# Designing a minibinder for ribose 5-phosphate isomerase B

A phenylalanine sits in a surface loop of ribose 5-phosphate isomerase B, offering its aromatic ring to the strands of an 86-residue minibinder. The surrounding site mixes nonpolar and charged side chains.

Target: MWRQLVIGSDHAGYALKEAVKSVQREMGISALDVGTFNADSVDYPDYACFVAEKVSSGEYEAGILLCGSGVGMSIVANKFPGVRAALCLDEYTAEMSRRHNDANILILAGRQTEAVAMEKIVRTWLVTEFDGGRHGRRLGKIREIEAKQMRGTRTCQN

Starting binder: GEEYSYKLDVIFESPGNAMFLVSAKSKKTGVETHLVLQKKGDTVAFQYEDEIYSAPLSEAEDLIEKLREISELVYRMAKILYRRIQ

This is the structural model for those sequences.
Amino acid sequence: MWRQLVIGSDHAGYALKEAVKSVQREMGISALDVGTFNADSVDYPDYACFVAEKVSSGEYEAGILLCGSGVGMSIVANKFPGVRAALCLDEYTAEMSRRHNDANILILAGRQTEAVAMEKIVRTWLVTEFDGGRHGRRLGKIREIEAKQMRGTRTCQN
Amino acid sequence: GEEYSYKLDVIFESPGNAMFLVSAKSKKTGVETHLVLQKKGDTVAFQYEDEIYSAPLSEAEDLIEKLREISELVYRMAKILYRRIQ
Repeated sequence: MWRQLVIGSDHAGYALKEAVKSVQREMGISALDVGTFNADSVDYPDYACFVAEKVSSGEYEAGILLCGSGVGMSIVANKFPGVRAALCLDEYTAEMSRRHNDANILILAGRQTEAVAMEKIVRTWLVTEFDGGRHGRRLGKIREIEAKQMRGTRTCQN
Repeated sequence: GEEYSYKLDVIFESPGNAMFLVSAKSKKTGVETHLVLQKKGDTVAFQYEDEIYSAPLSEAEDLIEKLREISELVYRMAKILYRRIQ
């Protein structure tokens, strides 16, 4: 089980992020919340960049990102080497993203995920372990793709 | 007193809206403490352990003194962040 997470959202994910933090606290998992801290409009890439870089560098083992649909957070996070970000709209996808893909960033859609569904998704994602075996070999192919595409590493900066 | 190493991260920085993180790691125990500062227009807000402490920028030093009531460490972290936005 994860000991510490880094979590971030844009304004559309803000309310759901606050609910996610309650679930993770109940589970005894610490989280660094990097914002946003209210519903005022912000640019989702600013938060996705920071969270994804912390996971990519290995400073944090896992992260959670939330925006309206989850699509933008997914696009940005997956540009970072070593990040396997999964947009999970239901418990089944959350379980499979962990068991089969060793996802290290959970992405939630703040406008499409009700609190009850979010709780099931988050609890399942946080407790589910990677199955290994053939899935490890497939992850190896993903790492090869990343290595071929990476010309240099960029950190998030303004 | 206990010695800490500090790391300052820029979450993002744009005209009129910037967010910074300071992390303090105890040299003795390795335990990390985090403090986030957001400067948005003429408002500053600190977030510490799910609590938000905000004030107009003109009152930032008074706000930082209030944070001292949490701990001397949080106070020092807040001063590092405030220096970054001046």

All structures and effects described here are predictions from a model, unverified by experiment. Each mutant is compared with the reference, the best design so far. A mutation is carried forward only if it improves on that reference.

## Mutant 1

We begin with threonine in place of Lys7, a residue of the binder's first strand that pairs with target Glu59 but lies near the like-charged target Lys54. Owing to this mutation, the complex is predicted to weaken. The mutant cannot be placed reliably on the target, so its contacts do not reveal the cause.

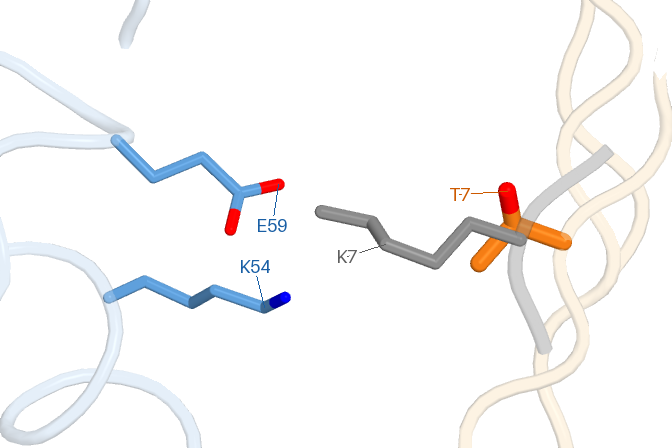
Threonine in place of Lys7 near target Lys54 and Glu59, with the old side chain gray, the new one orange and target residues blue. Throughout, dashed lines are the polar contacts of just the one model drawn; some don't hold up in repeat predictions, and the text doesn't count them.

## Mutant 2

Next comes leucine in place of Ile52, which rests against the ring of target Phe37 from the binder's fifth strand. With leucine installed, the design is expected to prove a superior binder, and it becomes the reference. Leu52 makes no consistent target contact here, leaving the gain unexplained.

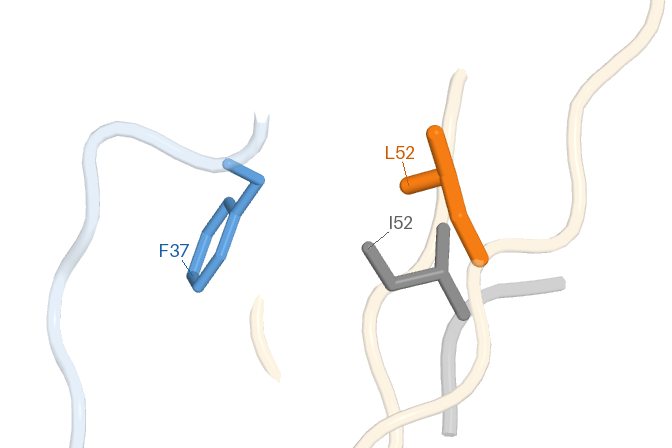
Leucine in place of Ile52, with target Phe37.

## Mutant 3

This mutant has tryptophan in place of Asp9, a first-strand residue that touches target Phe50 and forms a salt bridge with target Lys54, close to the acidic target Glu59. Once tryptophan is introduced, the modelled interaction weakens sharply. No dependable binding arrangement emerges. The large ring probably crowds the site while removing the lysine's charge partner.

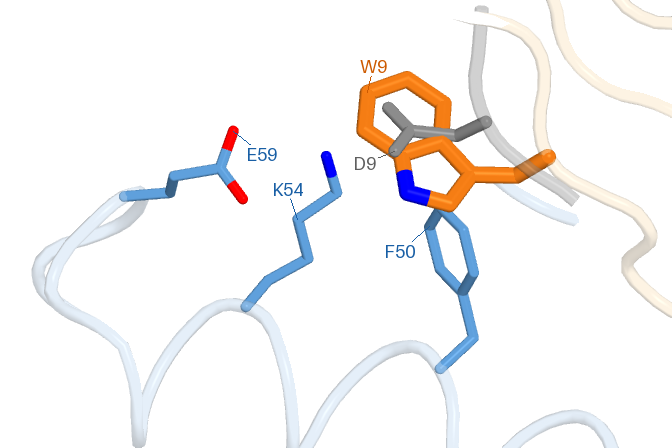
Tryptophan in place of Asp9, with target Phe50, Lys54 and Glu59.

## Mutant 4

On the third strand we put glutamine in place of Lys40, which only grazes target Asp40 in the reference. Owing to this mutation, the predicted complex strengthens, giving a new reference. Gln40 hydrogen-bonds to target Asn38. Binder Gln38 gains a hydrogen bond to target Thr36 and contact with Phe37, while binder Met19 reaches target Gly35. The neutral amide appears to seat the strand better along this loop.

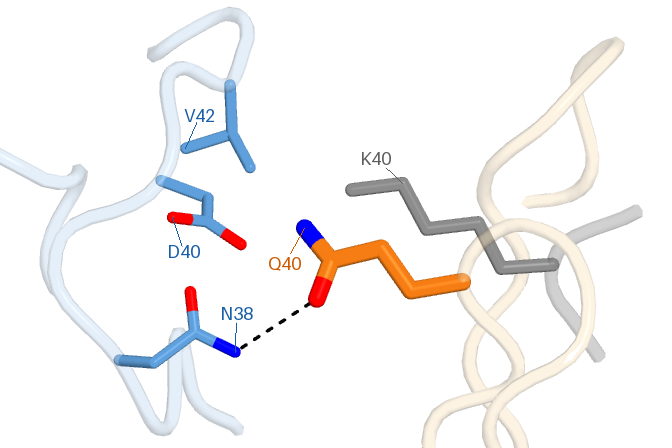
Glutamine in place of Lys40, with target Asn38, Asp40 and Val42.

## Mutant 5

Consider histidine in place of Gln47, a fourth-strand residue lying against target Phe37. With histidine installed, the design is expected to be an inferior binder. His47 still touches Phe37, but the contacts just gained by binder Met19 and Gln38 disappear, and binder Asp50 approaches the like-charged target Glu18. A rigid ring may shift the binder where a flexible amide can adapt.

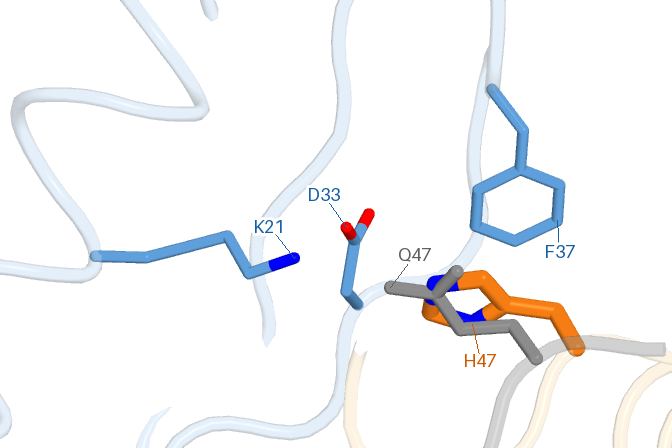
Histidine in place of Gln47, with target Lys21, Asp33 and Phe37.

## Mutant 6

The second strand receives serine in place of Ala18, which has no regular contact with the target. Once serine is introduced, the computed interaction strengthens, and this mutant becomes the reference. Ser18 also makes no lasting contact, but binder Asn17 and Gln38 now hydrogen-bond to target Tyr47, although binder Met19 leaves target Gly35. The benefit is probably indirect, through the positioning of nearby side chains.

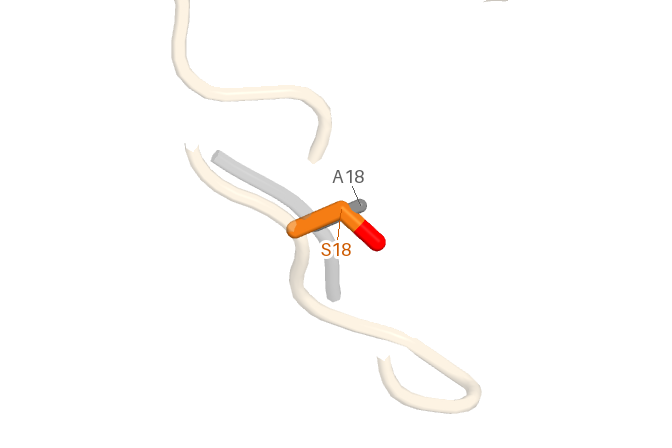
Serine in place of Ala18, with no target residue near enough to draw.

## Mutant 7

We now test leucine in place of binder Gln47, which in this reference hydrogen-bonds to target Asp33 besides touching Phe37. Owing to the leucine, the complex is predicted to weaken greatly. Leu47 touches the same target residues but cannot form the hydrogen bond. Covering a carboxylate with hydrocarbon, without supplying a polar partner, is the likely cost.

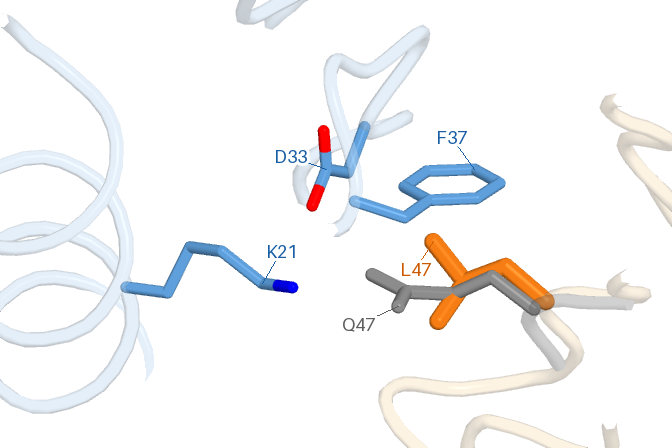
Leucine in place of Gln47, with target Lys21, Asp33 and Phe37.

## Mutant 8

This mutant carries methionine in place of Val36, a third-strand residue set against target Phe37. With methionine installed, the design is expected to prove a far inferior binder. Met36 extends its contacts to target Asp33 and Val34. However, binder Asn17 and Met19 lose target Tyr47, and binder Gln38 loses its bond to target Thr36. The longer chain seems to displace its neighbours.

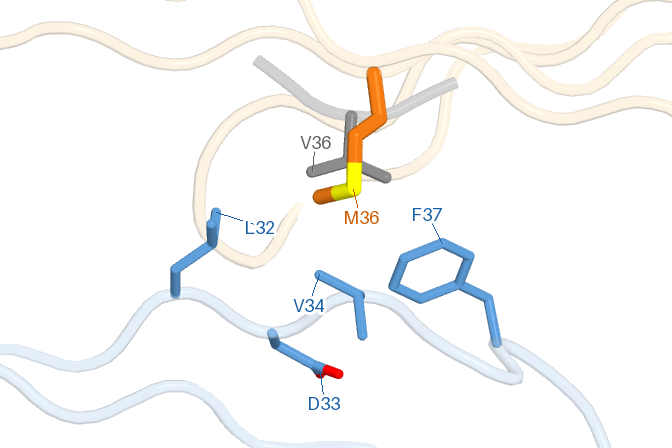
Methionine in place of Val36, with target Leu32, Asp33, Val34 and Phe37.

## Mutant 9

Next is asparagine in place of binder Gln38. This third-strand glutamine lies against target Phe37 and hydrogen-bonds to its backbone, as well as to target Thr36 and Tyr47. Once asparagine is introduced, the modelled interaction weakens severely. The new side chain merely brushes Phe37, and binder Asn17 also loses target Tyr47. One methylene shorter, the amide apparently cannot reach its partners.

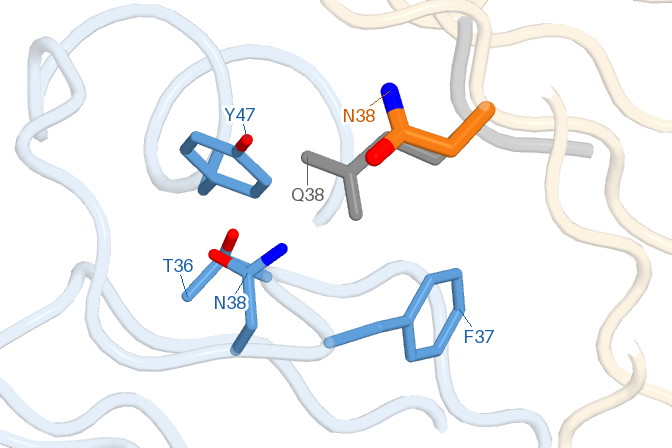
Asparagine in place of Gln38, with target Thr36, Phe37, Asn38 and Tyr47.

## Mutant 10

We try glutamate in place of binder Asp9, which touches target Phe50 and pairs with target Lys54. Owing to this mutation, the predicted complex strengthens, and the reference is updated. Glu9 keeps the salt bridge, though it leaves Phe50 and lies near target Glu59. Binder Gln47 gains packing against target Asp33. The extra length may let the ion pair form with less strain.

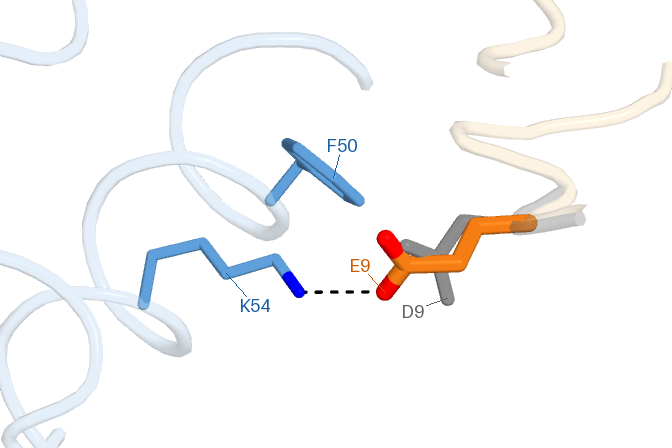
Glutamate in place of Asp9, with target Phe50 and Lys54.

## Mutant 11

Asparagine in place of binder Gln38 returns, now alongside Glu9. The glutamine still bonds to target Thr36, Tyr47 and the Phe37 backbone. With asparagine installed, the design is again expected to be a far inferior binder. Contact with Phe37 survives, but those hydrogen bonds do not, and binder Gln47 loses target Lys21 and Asp33. The repeated result supports a need for glutamine's reach.

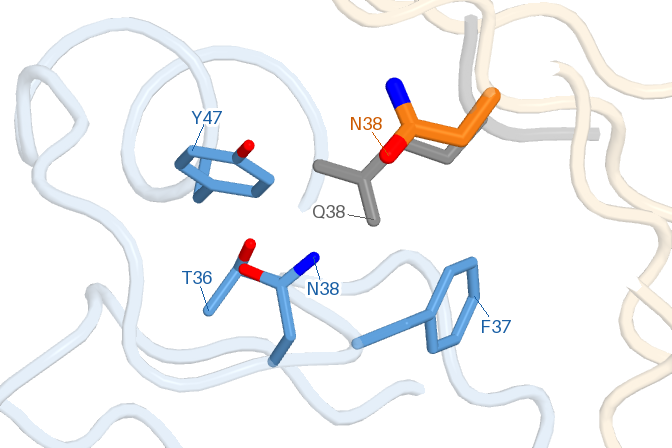
Asparagine in place of Gln38 in the Glu9 design, with target Thr36, Phe37, Asn38 and Tyr47.

## Mutant 12

Here we have valine in place of His34, which meets target Leu32 from the binder's third strand. Once valine is introduced, the computed interaction persists essentially unaltered, so histidine stays. The smaller side chain makes only glancing contact with Leu32, suggesting that this packing contributes little.

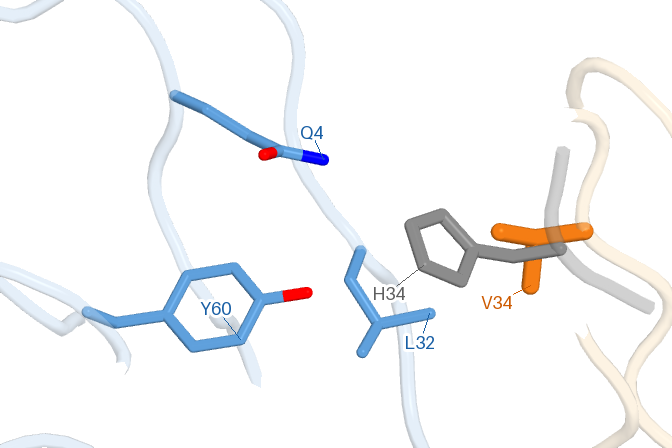
Valine in place of His34, with target Gln4, Leu32 and Tyr60.

## Mutant 13

We turn to isoleucine in place of binder Lys7, still paired with target Glu59 and near target Lys54. After this mutation, the complex is predicted to stay about as strong as before, and lysine is retained. Ile7 makes no persistent target contact. Losing the salt bridge may be offset by relieving repulsion from Lys54. The contacts do not explain why threonine fared worse in the earlier design.

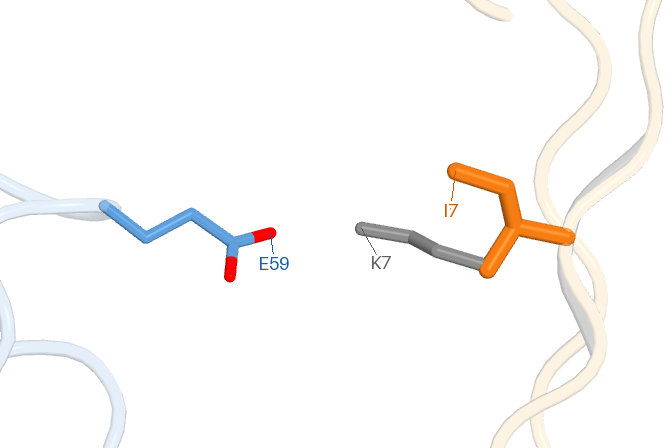
Isoleucine in place of Lys7, with target Glu59.

## Mutant 14

This mutant has asparagine in place of binder Val36, the neighbour of target Phe37. With asparagine installed, the design is expected to prove a much inferior binder. Asn36 keeps that contact and bonds to the target Asp33 backbone, while binder Glu9 reaches target Phe50. But binder Asn17 loses target Tyr47, binder Gln38 loses its bonds to the target loop, and binder Asp50 nears the like-charged Asp33. The new bond probably comes with a shift that spoils better ones.

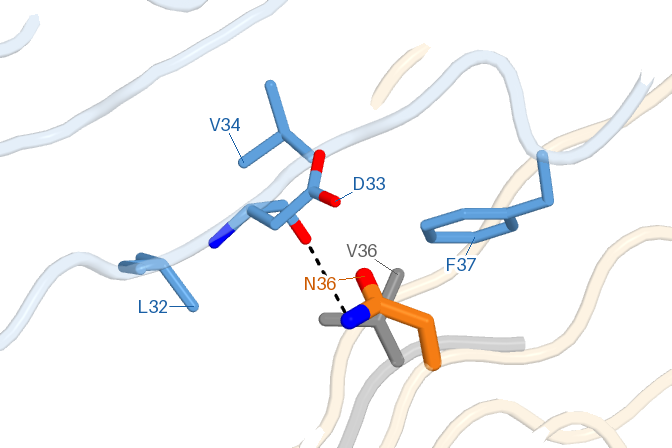
Asparagine in place of Val36, with target Leu32, Asp33, Val34 and Phe37.

## Mutant 15

Now take tyrosine in place of binder Gln47, which hydrogen-bonds to target Lys21 and Asp33 and lies against Asp33 and Phe37. Once tyrosine is introduced, the modelled interaction weakens greatly. Only the bond to Asp33 is lost locally, but binder Gln38 leaves Phe37 and binder Asn17 loses target Tyr47. As with histidine, a ring seems to disturb the surrounding fit.

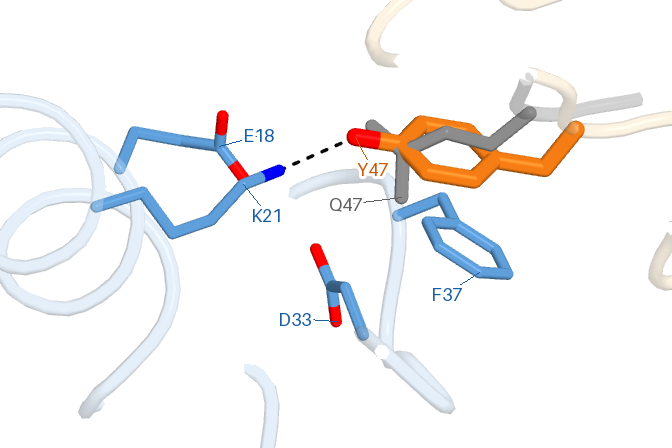
Tyrosine in place of Gln47, with target Glu18, Lys21, Asp33 and Phe37.

## Mutant 16

We put isoleucine in place of binder Val36, adding one carbon beside target Phe37. Owing to this mutation, the predicted complex weakens sharply. Ile36 still meets the ring, yet binder Asn17 loses target Tyr47, and binder Gln38 loses its bonds to target Thr36 and the Phe37 backbone. Every replacement tried here is larger than valine, which suggests a tight limit on space.

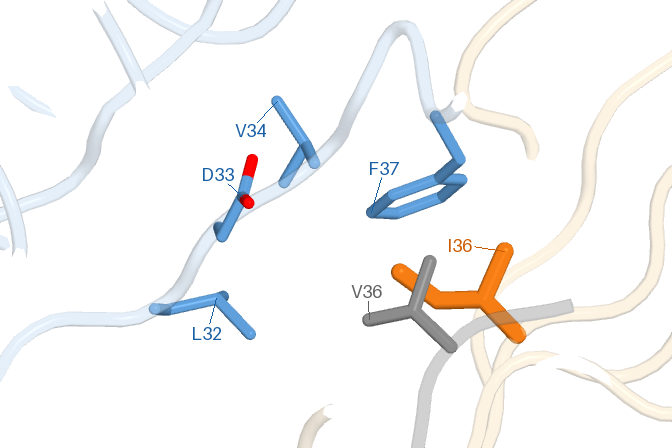
Isoleucine in place of Val36, with target Leu32, Asp33, Val34 and Phe37.

## Mutant 17

The second strand receives glutamine in place of Met19, which nestles against target Phe37 and Tyr47. With glutamine installed, the design is expected to be a far inferior binder. Gln19 hydrogen-bonds to target Tyr47 and the target Val34 backbone, but abandons Phe37. Binder Asn17, Gln38 and Gln47 also lose hydrogen bonds. A flexible nonpolar chain probably suits these aromatic rings better than an amide.

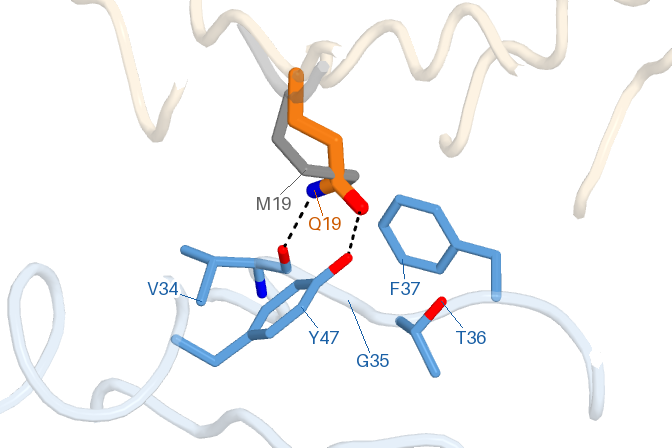
Glutamine in place of Met19, with target Val34, Gly35, Thr36, Phe37 and Tyr47.

## Mutant 18

Consider leucine in place of Phe12, a first-strand residue lying against Asp46 and Tyr47 in a target helix. Once leucine is introduced, the computed interaction weakens. Leu12 keeps those contacts, but binder Gln38 loses its bond to target Tyr47, and binder Gln47 its bonds to target Lys21 and Asp33. The broader aromatic ring may hold the binder at a better angle.

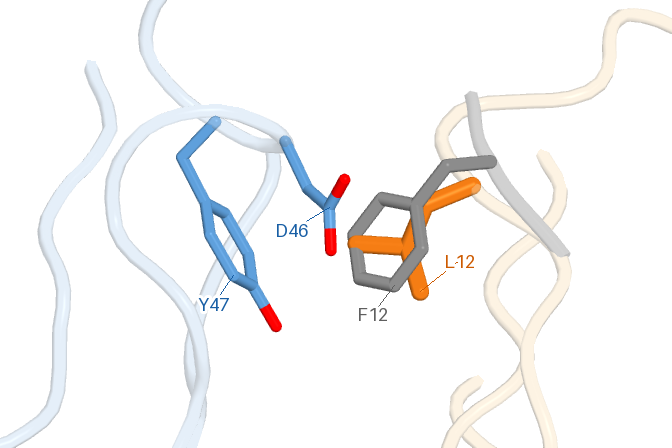
Leucine in place of Phe12, with target Asp46 and Tyr47.

## The resulting design

The best design is mutant 10, which combines Glu9, Ser18, Gln40 and Leu52. It is predicted to bind far better than the starting design, and its interface is modelled with confidence. In this model, binder Leu52 does contact target Phe37.

Final binder: GEEYSYKLEVIFESPGNSMFLVSAKSKKTGVETHLVLQKQGDTVAFQYEDELYSAPLSEAEDLIEKLREISELVYRMAKILYRRIQ

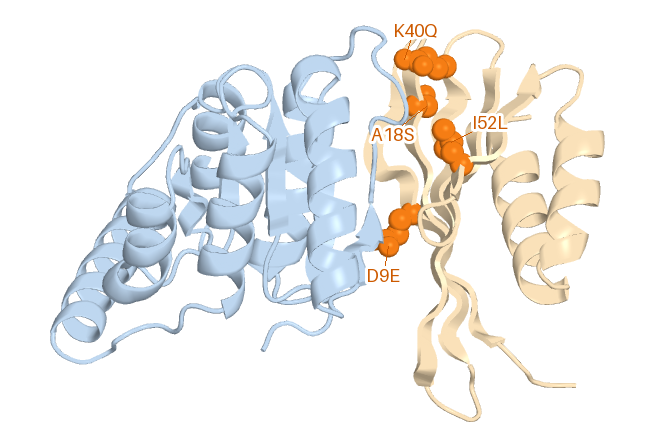
The final complex, with the target pale blue, the binder pale orange and the side chains that differ from the start as orange spheres.

## What this target wants

The predictions favor a close fit around target Phe37 and Tyr47. On the binder, this means a compact valine at 36, a flexible nonpolar methionine at 19, an aromatic ring at 12 and leucine at 52. Binder Ile11 and Leu21 extend the packing to target Leu32, Val34 and Phe50, though neither is varied here.

Around that packing, the models favor amides of the right length. Binder Gln38 reaches target Thr36, Tyr47 and the Phe37 backbone, binder Gln47 bridges target Lys21 and Asp33, and binder Gln40 meets target Asn38. Serine at 18 seems to help binder Asn17 engage target Tyr47. Glutamate at 9 is preferred opposite target Lys54, while the untested binder Asp50 pairs with target Lys21 and Arg25. Binder positions 7 and 34 tolerate isoleucine and valine respectively, although threonine at 7 fares worse.

The predictions disfavor added bulk at 36, a shorter amide at 38, rings or leucine at 47, glutamine at 19 and tryptophan at 9. A new local contact is no guarantee of improvement, especially when it costs the hydrogen bonds to the target's loop and Tyr47.